# Designing a minibinder against a Shewanella cyclic di-GMP-binding protein

The target was a cyclic diguanosine monophosphate-binding protein from Shewanella. Its site combined a helical surface with adjoining strands and loops.

Target sequence: MDERRKFSRILFDTKATLSGDGMQWETRILDLSLNGALLEAPAAFAPASDSLLLSFTLPDSDVEVQMQALIAHQKPGMIGLTCQHIDVESISHLRRMVELNLGDASLLNRELENFIESHEKGD

Starting binder, 86 residues: SDFAEARELARELISIGRDPSNIEERAQEAIEKIEKFQDRVYRKGREPALRVANMLLYLADSLKEGSPEEREKALKTAEMMLKKLN

Modelled complex:
């Protein structure tokens, strides 16, 4: 089984909220990393700005994770976000949840792989 | 480039990971430095440096609160990152 698929299954279809400028949309997580997210496109999605707050509660807990994000692209039915800011508390919650459920640091491994590929091609 | 500061922070995490004495306190001090770096590169819109800052925060948190196995992996990752940043 692909390690990326194991991580995706933990957070896949988790309810999430996009908010900004007094507006709010409900969505679901399709994929998540330290540097961005892929979400279902919300109904009637019409943000006033590309900068939005992504919020969700971790499965089987009451712990909230927040990420300030920028809309990077839109595909049919999906929105891709890049992270603008995530605090250490949210990172720590994600790290602990992933490590308790998967027994490894798969969230970090994905980001390290992306970093190696990106840095090798340019700086 | 903000990678000079990122390299210094990676070296600090490597030093922390190689010496277990007061590792939680030393890692917490590193977290505070990395948060300031993250805030600066975020405000300046420096996306490649922001990606590195996020990874450094994850590694520092692993050094602070991780198991011995998680700490060893964090150390190895920090060493790899420093090599790629040079």
């Amino acid at each position: 089984m692909d390690e990326r698929r194991k991580f995706s299954r933990i957070l896949f279809d988790t309810k999430a909220t996009l908010s900004g400028d007094g507006m709010q949309w409900e969505t679901r997580i399709l994929d998540l990393s330290l540097n961005g997210a892929l979400l279902e496109a919300p109904a009637a999605f019409a943000p006033a700005s590309d900068s939005l707050l992504l919020s969700f509660t971790l499965p089987d807990s009451d712990v909230e994770v927040q990420m300030q994000a920028l809309i990077a692209h839109q595909k049919p039915g999906m929105i891709g976000l890049t992270c603008q800011h995530i605090d250490v508390e949210s990172i720590s919650h994600l790290r602990r949840m992933v490590e308790l459920n998967l027994g490894d640091a798969s969230l970090l491994n994905r980001e390290l792989e992306n970093f190696i590929e990106s840095h090798e091609k340019g700086d | 480039s903000d990678f000079a500061e990122a390299r210094e922070l990676a070296r600090e995490l490597i030093s922390i990971g190689r010496d277990p004495s007061n590792i939680e306190e030393r890692a917490q001090e590193a977290i505070e430095k990395i948060e300031k770096f993250q805030d600066r590169v975020y405000r300046k819109g420096r996306e490649p440096a922001l990606r590195v800052a996020n990874m450094l925060l994850y590694l520092a948190d692993s050094l602070k609160e991780g198991s011995p196995e998680e700490r060893e992996k964090a150390l190895k990752t920090a060493e790899m990152m420093l090599k790629k940043l040079n």

All structures and binding changes described here were computed, not observed experimentally.

The binder's third helix lay against target Leu34, Val88, Ile91, Leu108, Leu112 and Phe115, with its acidic residues near target Arg95 and Arg96. The second helix faced target Gln84 and His85. Each round mutated the best binder so far, called the reference, which was replaced only when a variant improved on it.

## Round 1: p.Val52Ile/p.Ser62Ala

The p.Val52Ile/p.Ser62Ala mutations boosted predicted affinity. In the third helix, Ile52 kept valine's contact with target Phe115, offering more hydrocarbon to the ring. Ser62 had only grazed target Arg95 and Glu99, whereas Ala62 rested against Arg95. Binder Ser1 also gained a hydrogen bond, and Arg7 a salt bridge, to target Asp123. Neither mutation could be credited alone, and both entered the reference.

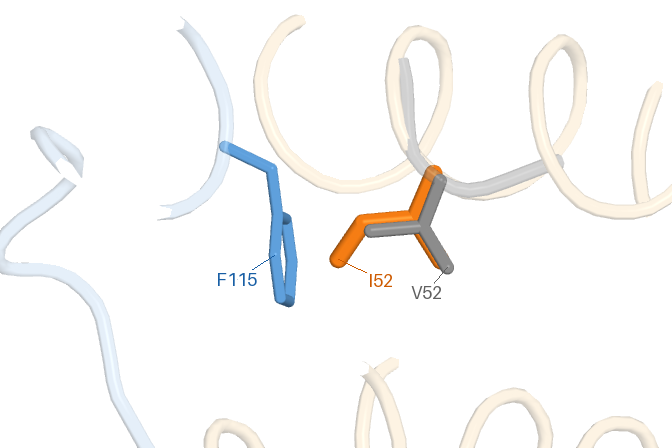
Mutation p.Val52Ile beside target Phe115, with the old side chain gray, the new one orange and target residues blue. The close-ups each come from a single predicted structure, whose polar contacts are dashed; the text goes by what most predictions agree on, which may be fewer bonds.

## Round 2: p.Ala62Ile/p.Glu70Tyr

When p.Ala62Ile/p.Glu70Tyr was tried, modelled binding dropped sharply, and the binder could not be placed reliably. Ala62 had touched target Arg95, and fourth-helix Glu70 had formed a salt bridge with it, despite lying near the like-charged target Glu99. Crowding, loss of the charge, or both may have been responsible.

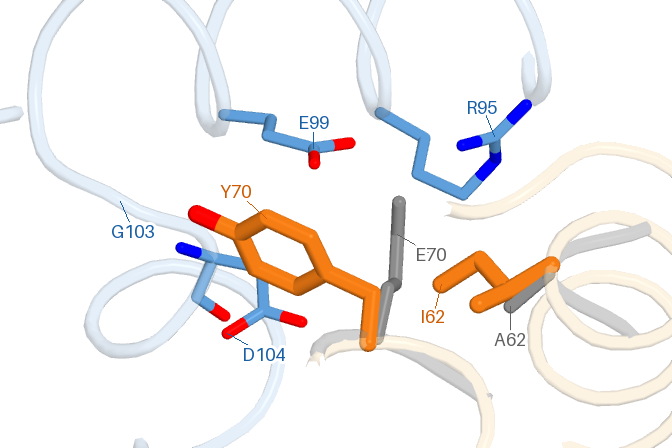
Mutations p.Ala62Ile/p.Glu70Tyr overlaid on the reference pose near target Arg95 and Glu99.

## Round 3: p.Asp39Ile

For p.Asp39Ile, the computed binding verdict was much worse. Asp39, in the second helix, had hydrogen-bonded to target His85. Isoleucine's side chain cannot make that bond, which plausibly explained why no dependable complex emerged.

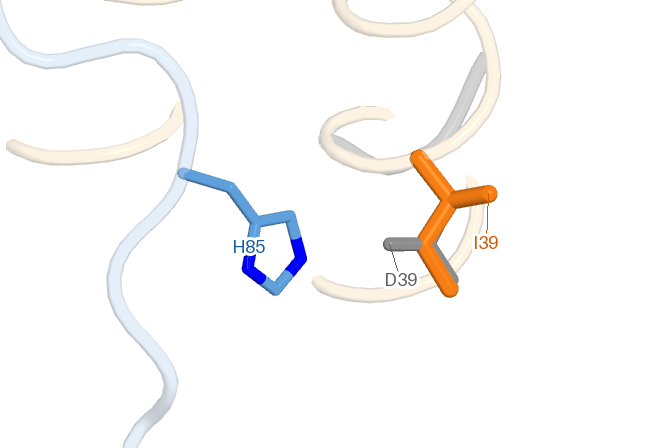
Mutation p.Asp39Ile overlaid on the reference pose beside target His85.

## Round 4: p.Ile31Leu

The p.Ile31Leu variant was predicted to bind far worse. Second-helix Leu31 still touched target Val88, as isoleucine had. However, binder Leu57 lost its own contact with Val88, and the salt bridge from binder Arg7 to target Asp123 disappeared. Moving the side-chain branch may have disturbed the close fit around Val88.

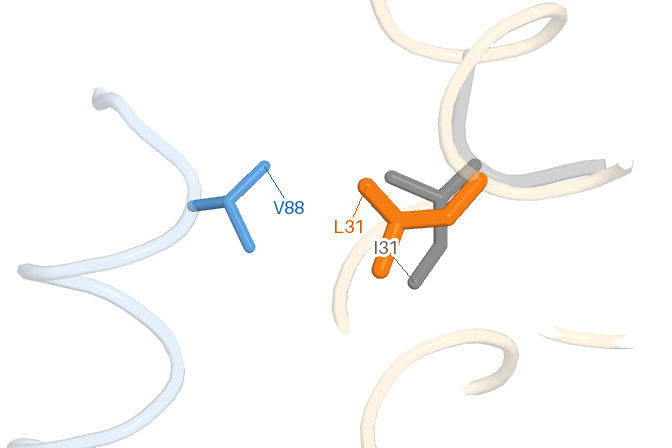
Mutation p.Ile31Leu beside target Val88.

## Round 5: p.Asp61Glu

The effect of p.Asp61Glu on predicted target engagement was a large reduction, leaving the binding mode uncertain. From the third helix, Asp61 had hydrogen-bonded to target Ser92 and formed a salt bridge with target Arg95. Glutamate retained the charge, so its extra methylene probably misplaced the carboxylate.

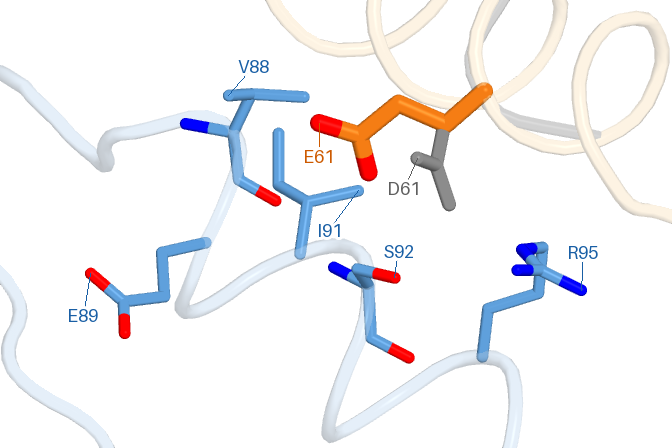
Mutation p.Asp61Glu overlaid on the reference pose near target Val88, Ser92 and Arg95.

## Round 6: p.Leu50Tyr

The p.Leu50Tyr mutation severely compromised predicted affinity. Leu50, in the third helix, had leaned against Gln84 on a target strand. The variant had no trustworthy placement, suggesting that a rigid aromatic ring was too bulky there.

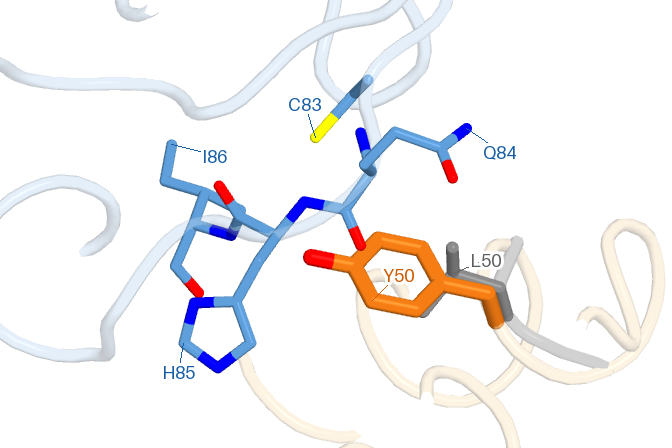
Mutation p.Leu50Tyr overlaid on the reference pose near target Gln84 and His85.

## Round 7: p.Ser1Lys

With p.Ser1Lys, modelled binding fell. The terminal serine had hydrogen-bonded to target Asp123, but lysine found no lasting partner, despite its complementary charge. Binder Phe3 and Arg7 also lost Asp123. Contacts between chain ends are often mobile, so these losses were only a tentative explanation.

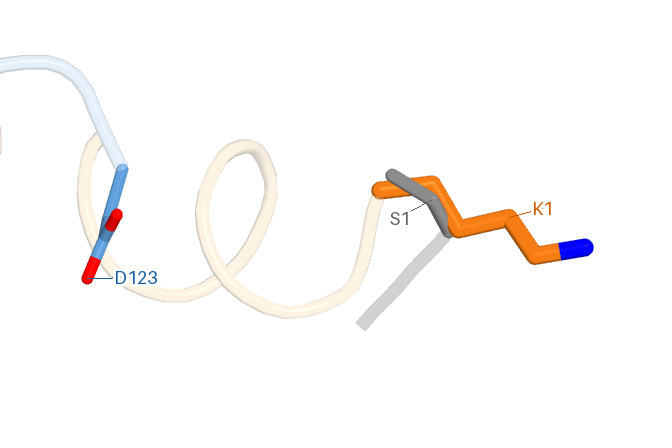
Mutation p.Ser1Lys near target Asp123.

## Round 8: p.Leu57Tyr/p.Tyr58Phe

The computed verdict on p.Leu57Tyr/p.Tyr58Phe was much worse binding, with no credible docked arrangement. In the third helix, Leu57 had contacted target Val88 and Ile91, while Tyr58 had lain among target Leu34, Ile91, Arg95 and Leu108. The added bulk at 57 could not be separated from the missing hydroxyl at 58.

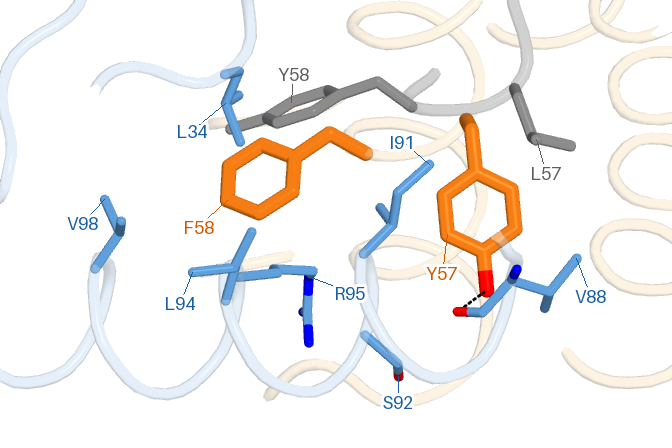
Mutations p.Leu57Tyr/p.Tyr58Phe near target Leu34, Val88, Ile91 and Arg95.

## Round 9: p.Leu57Ile

The p.Leu57Ile variant was expected to bind far worse, and its position on the target was unresolved. Isoleucine matches leucine in size and hydrophobicity but branches nearer the backbone. The surface formed by target Val88 and Ile91 therefore appeared to select for shape.

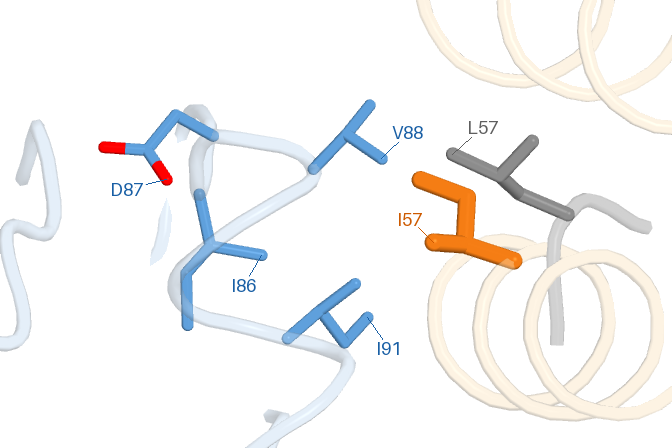
Mutation p.Leu57Ile near target Val88 and Ile91.

## Round 10: p.Glu35Phe/p.Glu70Asp

Predicted target engagement was greatly reduced by p.Glu35Phe/p.Glu70Asp, and no reliable complex formed. Second-helix Glu35 had only brushed target Val88, where a phenyl ring might have caused crowding. Shortening Glu70 could also have broken its salt bridge with target Arg95. The round did not distinguish these possibilities.

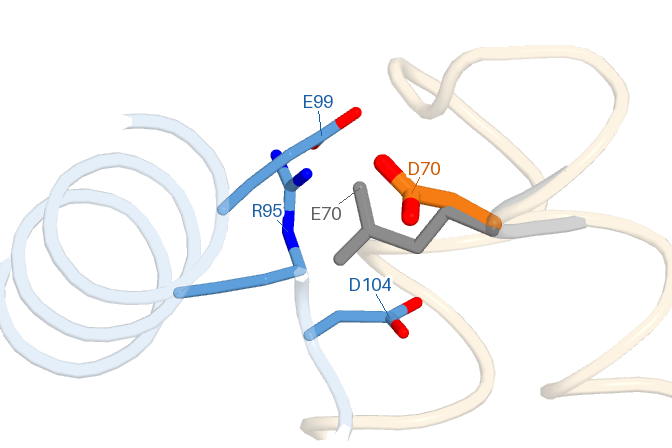
Mutation p.Glu70Asp overlaid on the reference pose near target Arg95, Glu99 and Asp104.

## Round 11: p.Asp39Thr/p.Leu57Asn

The p.Asp39Thr/p.Leu57Asn mutations badly compromised predicted affinity and left the binder without a convincing placement. Threonine might not have reached target His85 as Asp39 had, while asparagine brought a polar amide to the position facing hydrophobic target Val88 and Ile91. Either could have sufficed.

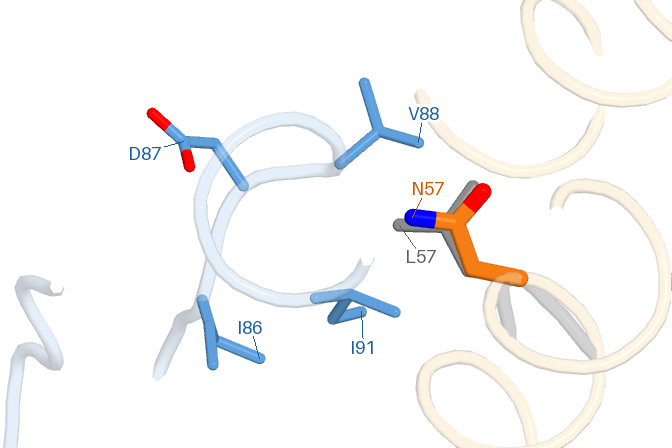
Mutation p.Leu57Asn overlaid on the reference pose near target Val88 and Ile91.

## Round 12: p.Glu70Asp/p.Lys73Gln

When p.Glu70Asp/p.Lys73Gln was tried, modelled binding held steady. In the fourth helix, Asp70 lost the salt bridge to target Arg95 but stayed near Glu99, and Gln73 touched target Ala105 where lysine had touched Asp104. Binder Arg51 gained a hydrogen bond to target Ser118, while the contacts with target Asp123 vanished.

The Glu70 bridge thus seemed dispensable in this setting, casting suspicion on Phe35 in round 10. The reference was retained.

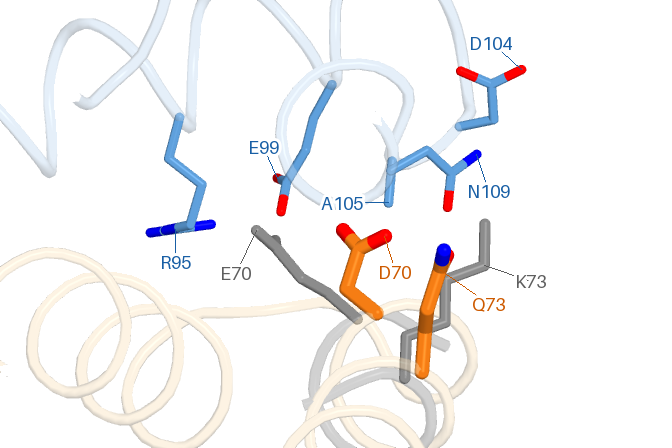
Mutations p.Glu70Asp/p.Lys73Gln near target Arg95, Glu99, Asp104 and Ala105.

## Round 13: p.Glu47Ile

For p.Glu47Ile, the computed binding verdict was far worse, with no dependable orientation on the target. Third-helix Glu47 had made only glancing contact with target Thr82. So slight an interaction did not explain the cost of replacing this acid with a hydrophobic residue.

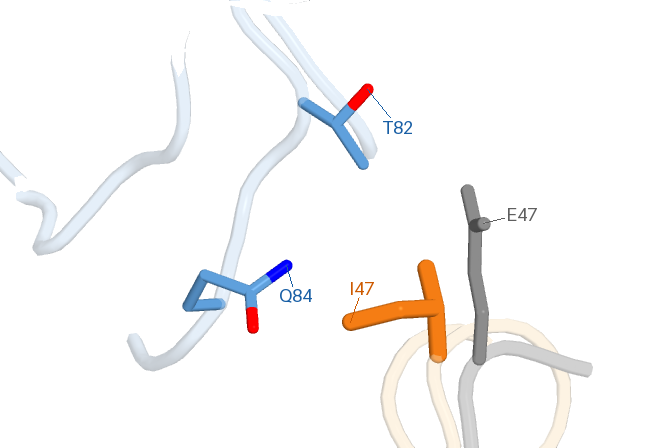
Mutation p.Glu47Ile overlaid on the reference pose near target Thr82 and Gln84.

## Round 14: p.Glu12Ile

The p.Glu12Ile variant was predicted to bind better. Neither residue at this first-helix position made a persistent target contact, so the interface did not explain the gain, although an effect on the binder's own fold was possible. Binder Ser1, Phe3 and Arg7 all lost target Asp123, implying that those contacts were not essential. Ile12 joined the reference.

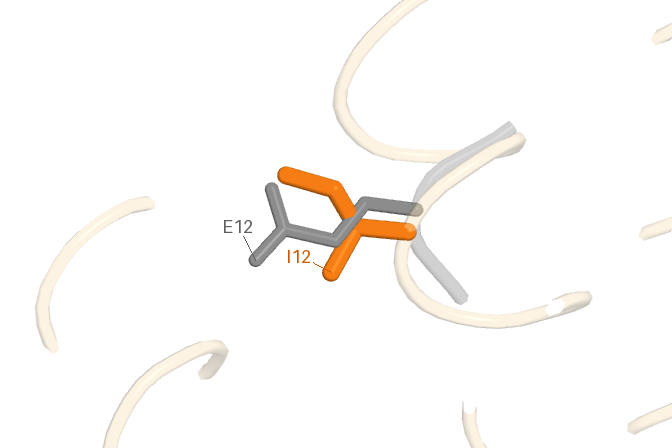
Mutation p.Glu12Ile, with no target residue close enough to be drawn.

## Round 15: p.Leu50Gln

Predicted target engagement improved with p.Leu50Gln. Glutamine preserved leucine's contact with target Gln84, and binder Tyr42 additionally reached target Gln68. A flexible, neutral amide may have suited this polar strand surface better than leucine or the bulky tyrosine, though it showed no new hydrogen bond. Gln50 was carried forward.

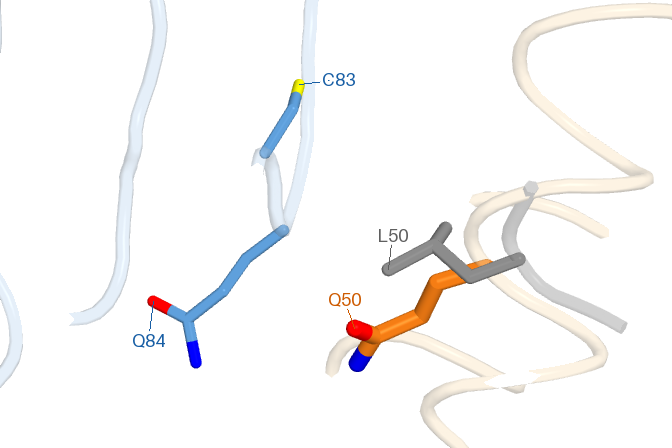
Mutation p.Leu50Gln beside target Cys83 and Gln84.

## Round 16: p.Glu69Ser

The p.Glu69Ser mutation left predicted affinity about the same. This fourth-helix position had no sustained target contact before or after, consistent with its tolerance. Binder Met80 lost contact with target Leu112 at no evident cost. The reference kept Glu69.

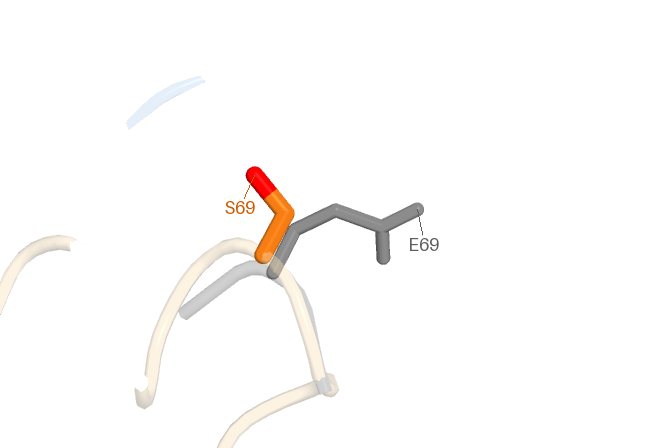
Mutation p.Glu69Ser, with no target residue within drawing range.

## Round 17: p.Asp39Asn

With p.Asp39Asn, modelled binding held level. Asparagine, similar in shape to aspartate, maintained the hydrogen bond to target His85. Taken with the isoleucine result, this suggested that the position needed a well-placed polar group rather than a negative charge. Asp39 stayed in the reference.

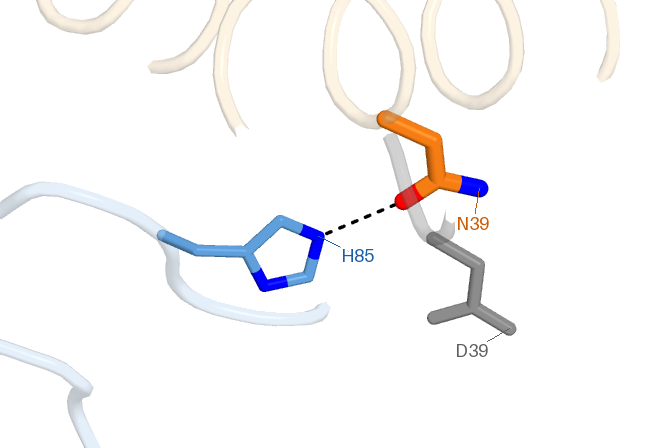
Mutation p.Asp39Asn beside target His85.

## Round 18: p.Ala62Leu/p.Lys73Tyr

The computed verdict on p.Ala62Leu/p.Lys73Tyr was worsened binding. Leu62 pressed against target Arg95, which alanine only skimmed in this reference. Tyr73 exchanged lysine's salt bridge with target Asp104 for contacts with Asn109 and Leu112, and binder Lys84 reached target Glu120.

However, binder Tyr58 lost target Leu107, binder Leu59 lost target Leu108, and the Glu70 bridge to target Arg95 broke. Together, the larger side chains may have loosened the central packing.

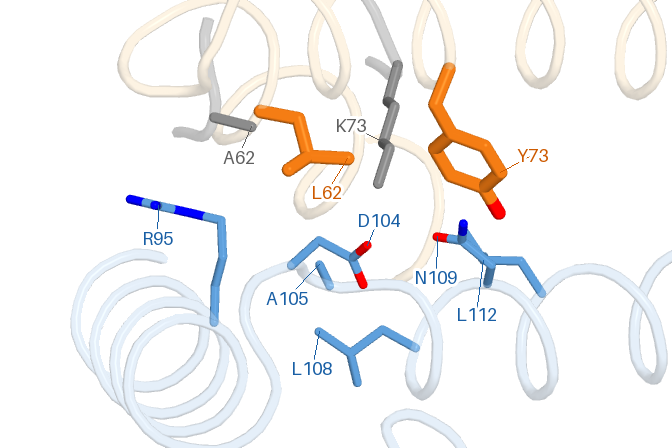
Mutations p.Ala62Leu/p.Lys73Tyr near target Arg95, Asp104, Asn109 and Leu112.

## Round 19: p.Gln50Asp/p.Lys73Tyr

The p.Gln50Asp/p.Lys73Tyr variant was expected to bind far worse and could not be positioned with confidence. Aspartate shortened and charged the side chain facing target Gln84, while tyrosine removed the charge that had paired with target Asp104. Tyr73 had permitted a defined complex in round 18, making Asp50 a suspect, but neither was tested alone.

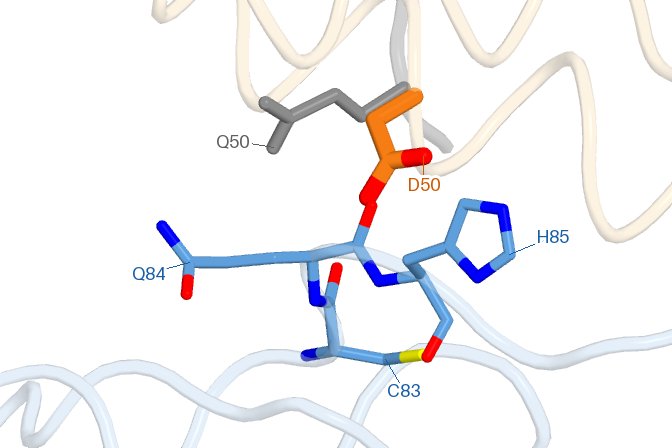
Mutation p.Gln50Asp overlaid on the reference pose near target Cys83, Gln84 and His85.

## The final design

The best design came from round 15 and carried p.Glu12Ile/p.Leu50Gln/p.Val52Ile/p.Ser62Ala. It was predicted to bind far better than the starting binder, with a confidently modelled interface.

Final sequence: SDFAEARELARILISIGRDPSNIEERAQEAIEKIEKFQDRVYRKGREPAQRIANMLLYLADALKEGSPEEREKALKTAEMMLKKLN

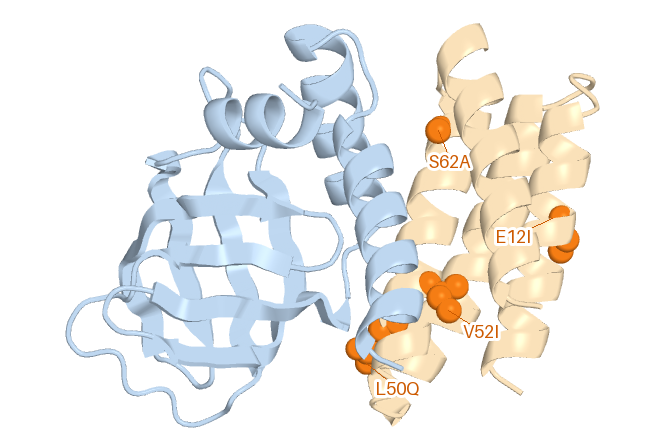
The final complex, with the target pale blue, the binder pale orange and side chains that differ from the start shown as orange spheres.

## What the predictions favored

The predictions favored a closely fitted hydrophobic center: binder Ile31 and Leu57 against target Val88, and Leu57 and Tyr58 against target Ile91. Even the isomer swaps at 31 and 57 were costly. Binder Met55, Tyr58 and Leu59 covered the target's Leu107, Leu108 and Leu112 patch, and Ile52 met target Phe115, although its benefit was seen only together with Ala62.

Around that center, the preferred polar groups were aspartate at binder position 61 for target Ser92 and Arg95, aspartate or asparagine at 39 for target His85, and glutamine at 50 for target Gln84. Isoleucine at 12 was favored for reasons the contacts did not reveal, while interactions with target Asp123 appeared optional.

The models argued against a longer acid at 61, tyrosine at 50, isoleucine at 39 or 47, and lysine at 1. Larger residues at 35, 62, 70 and 73 also warranted caution, though they were tested only in combinations.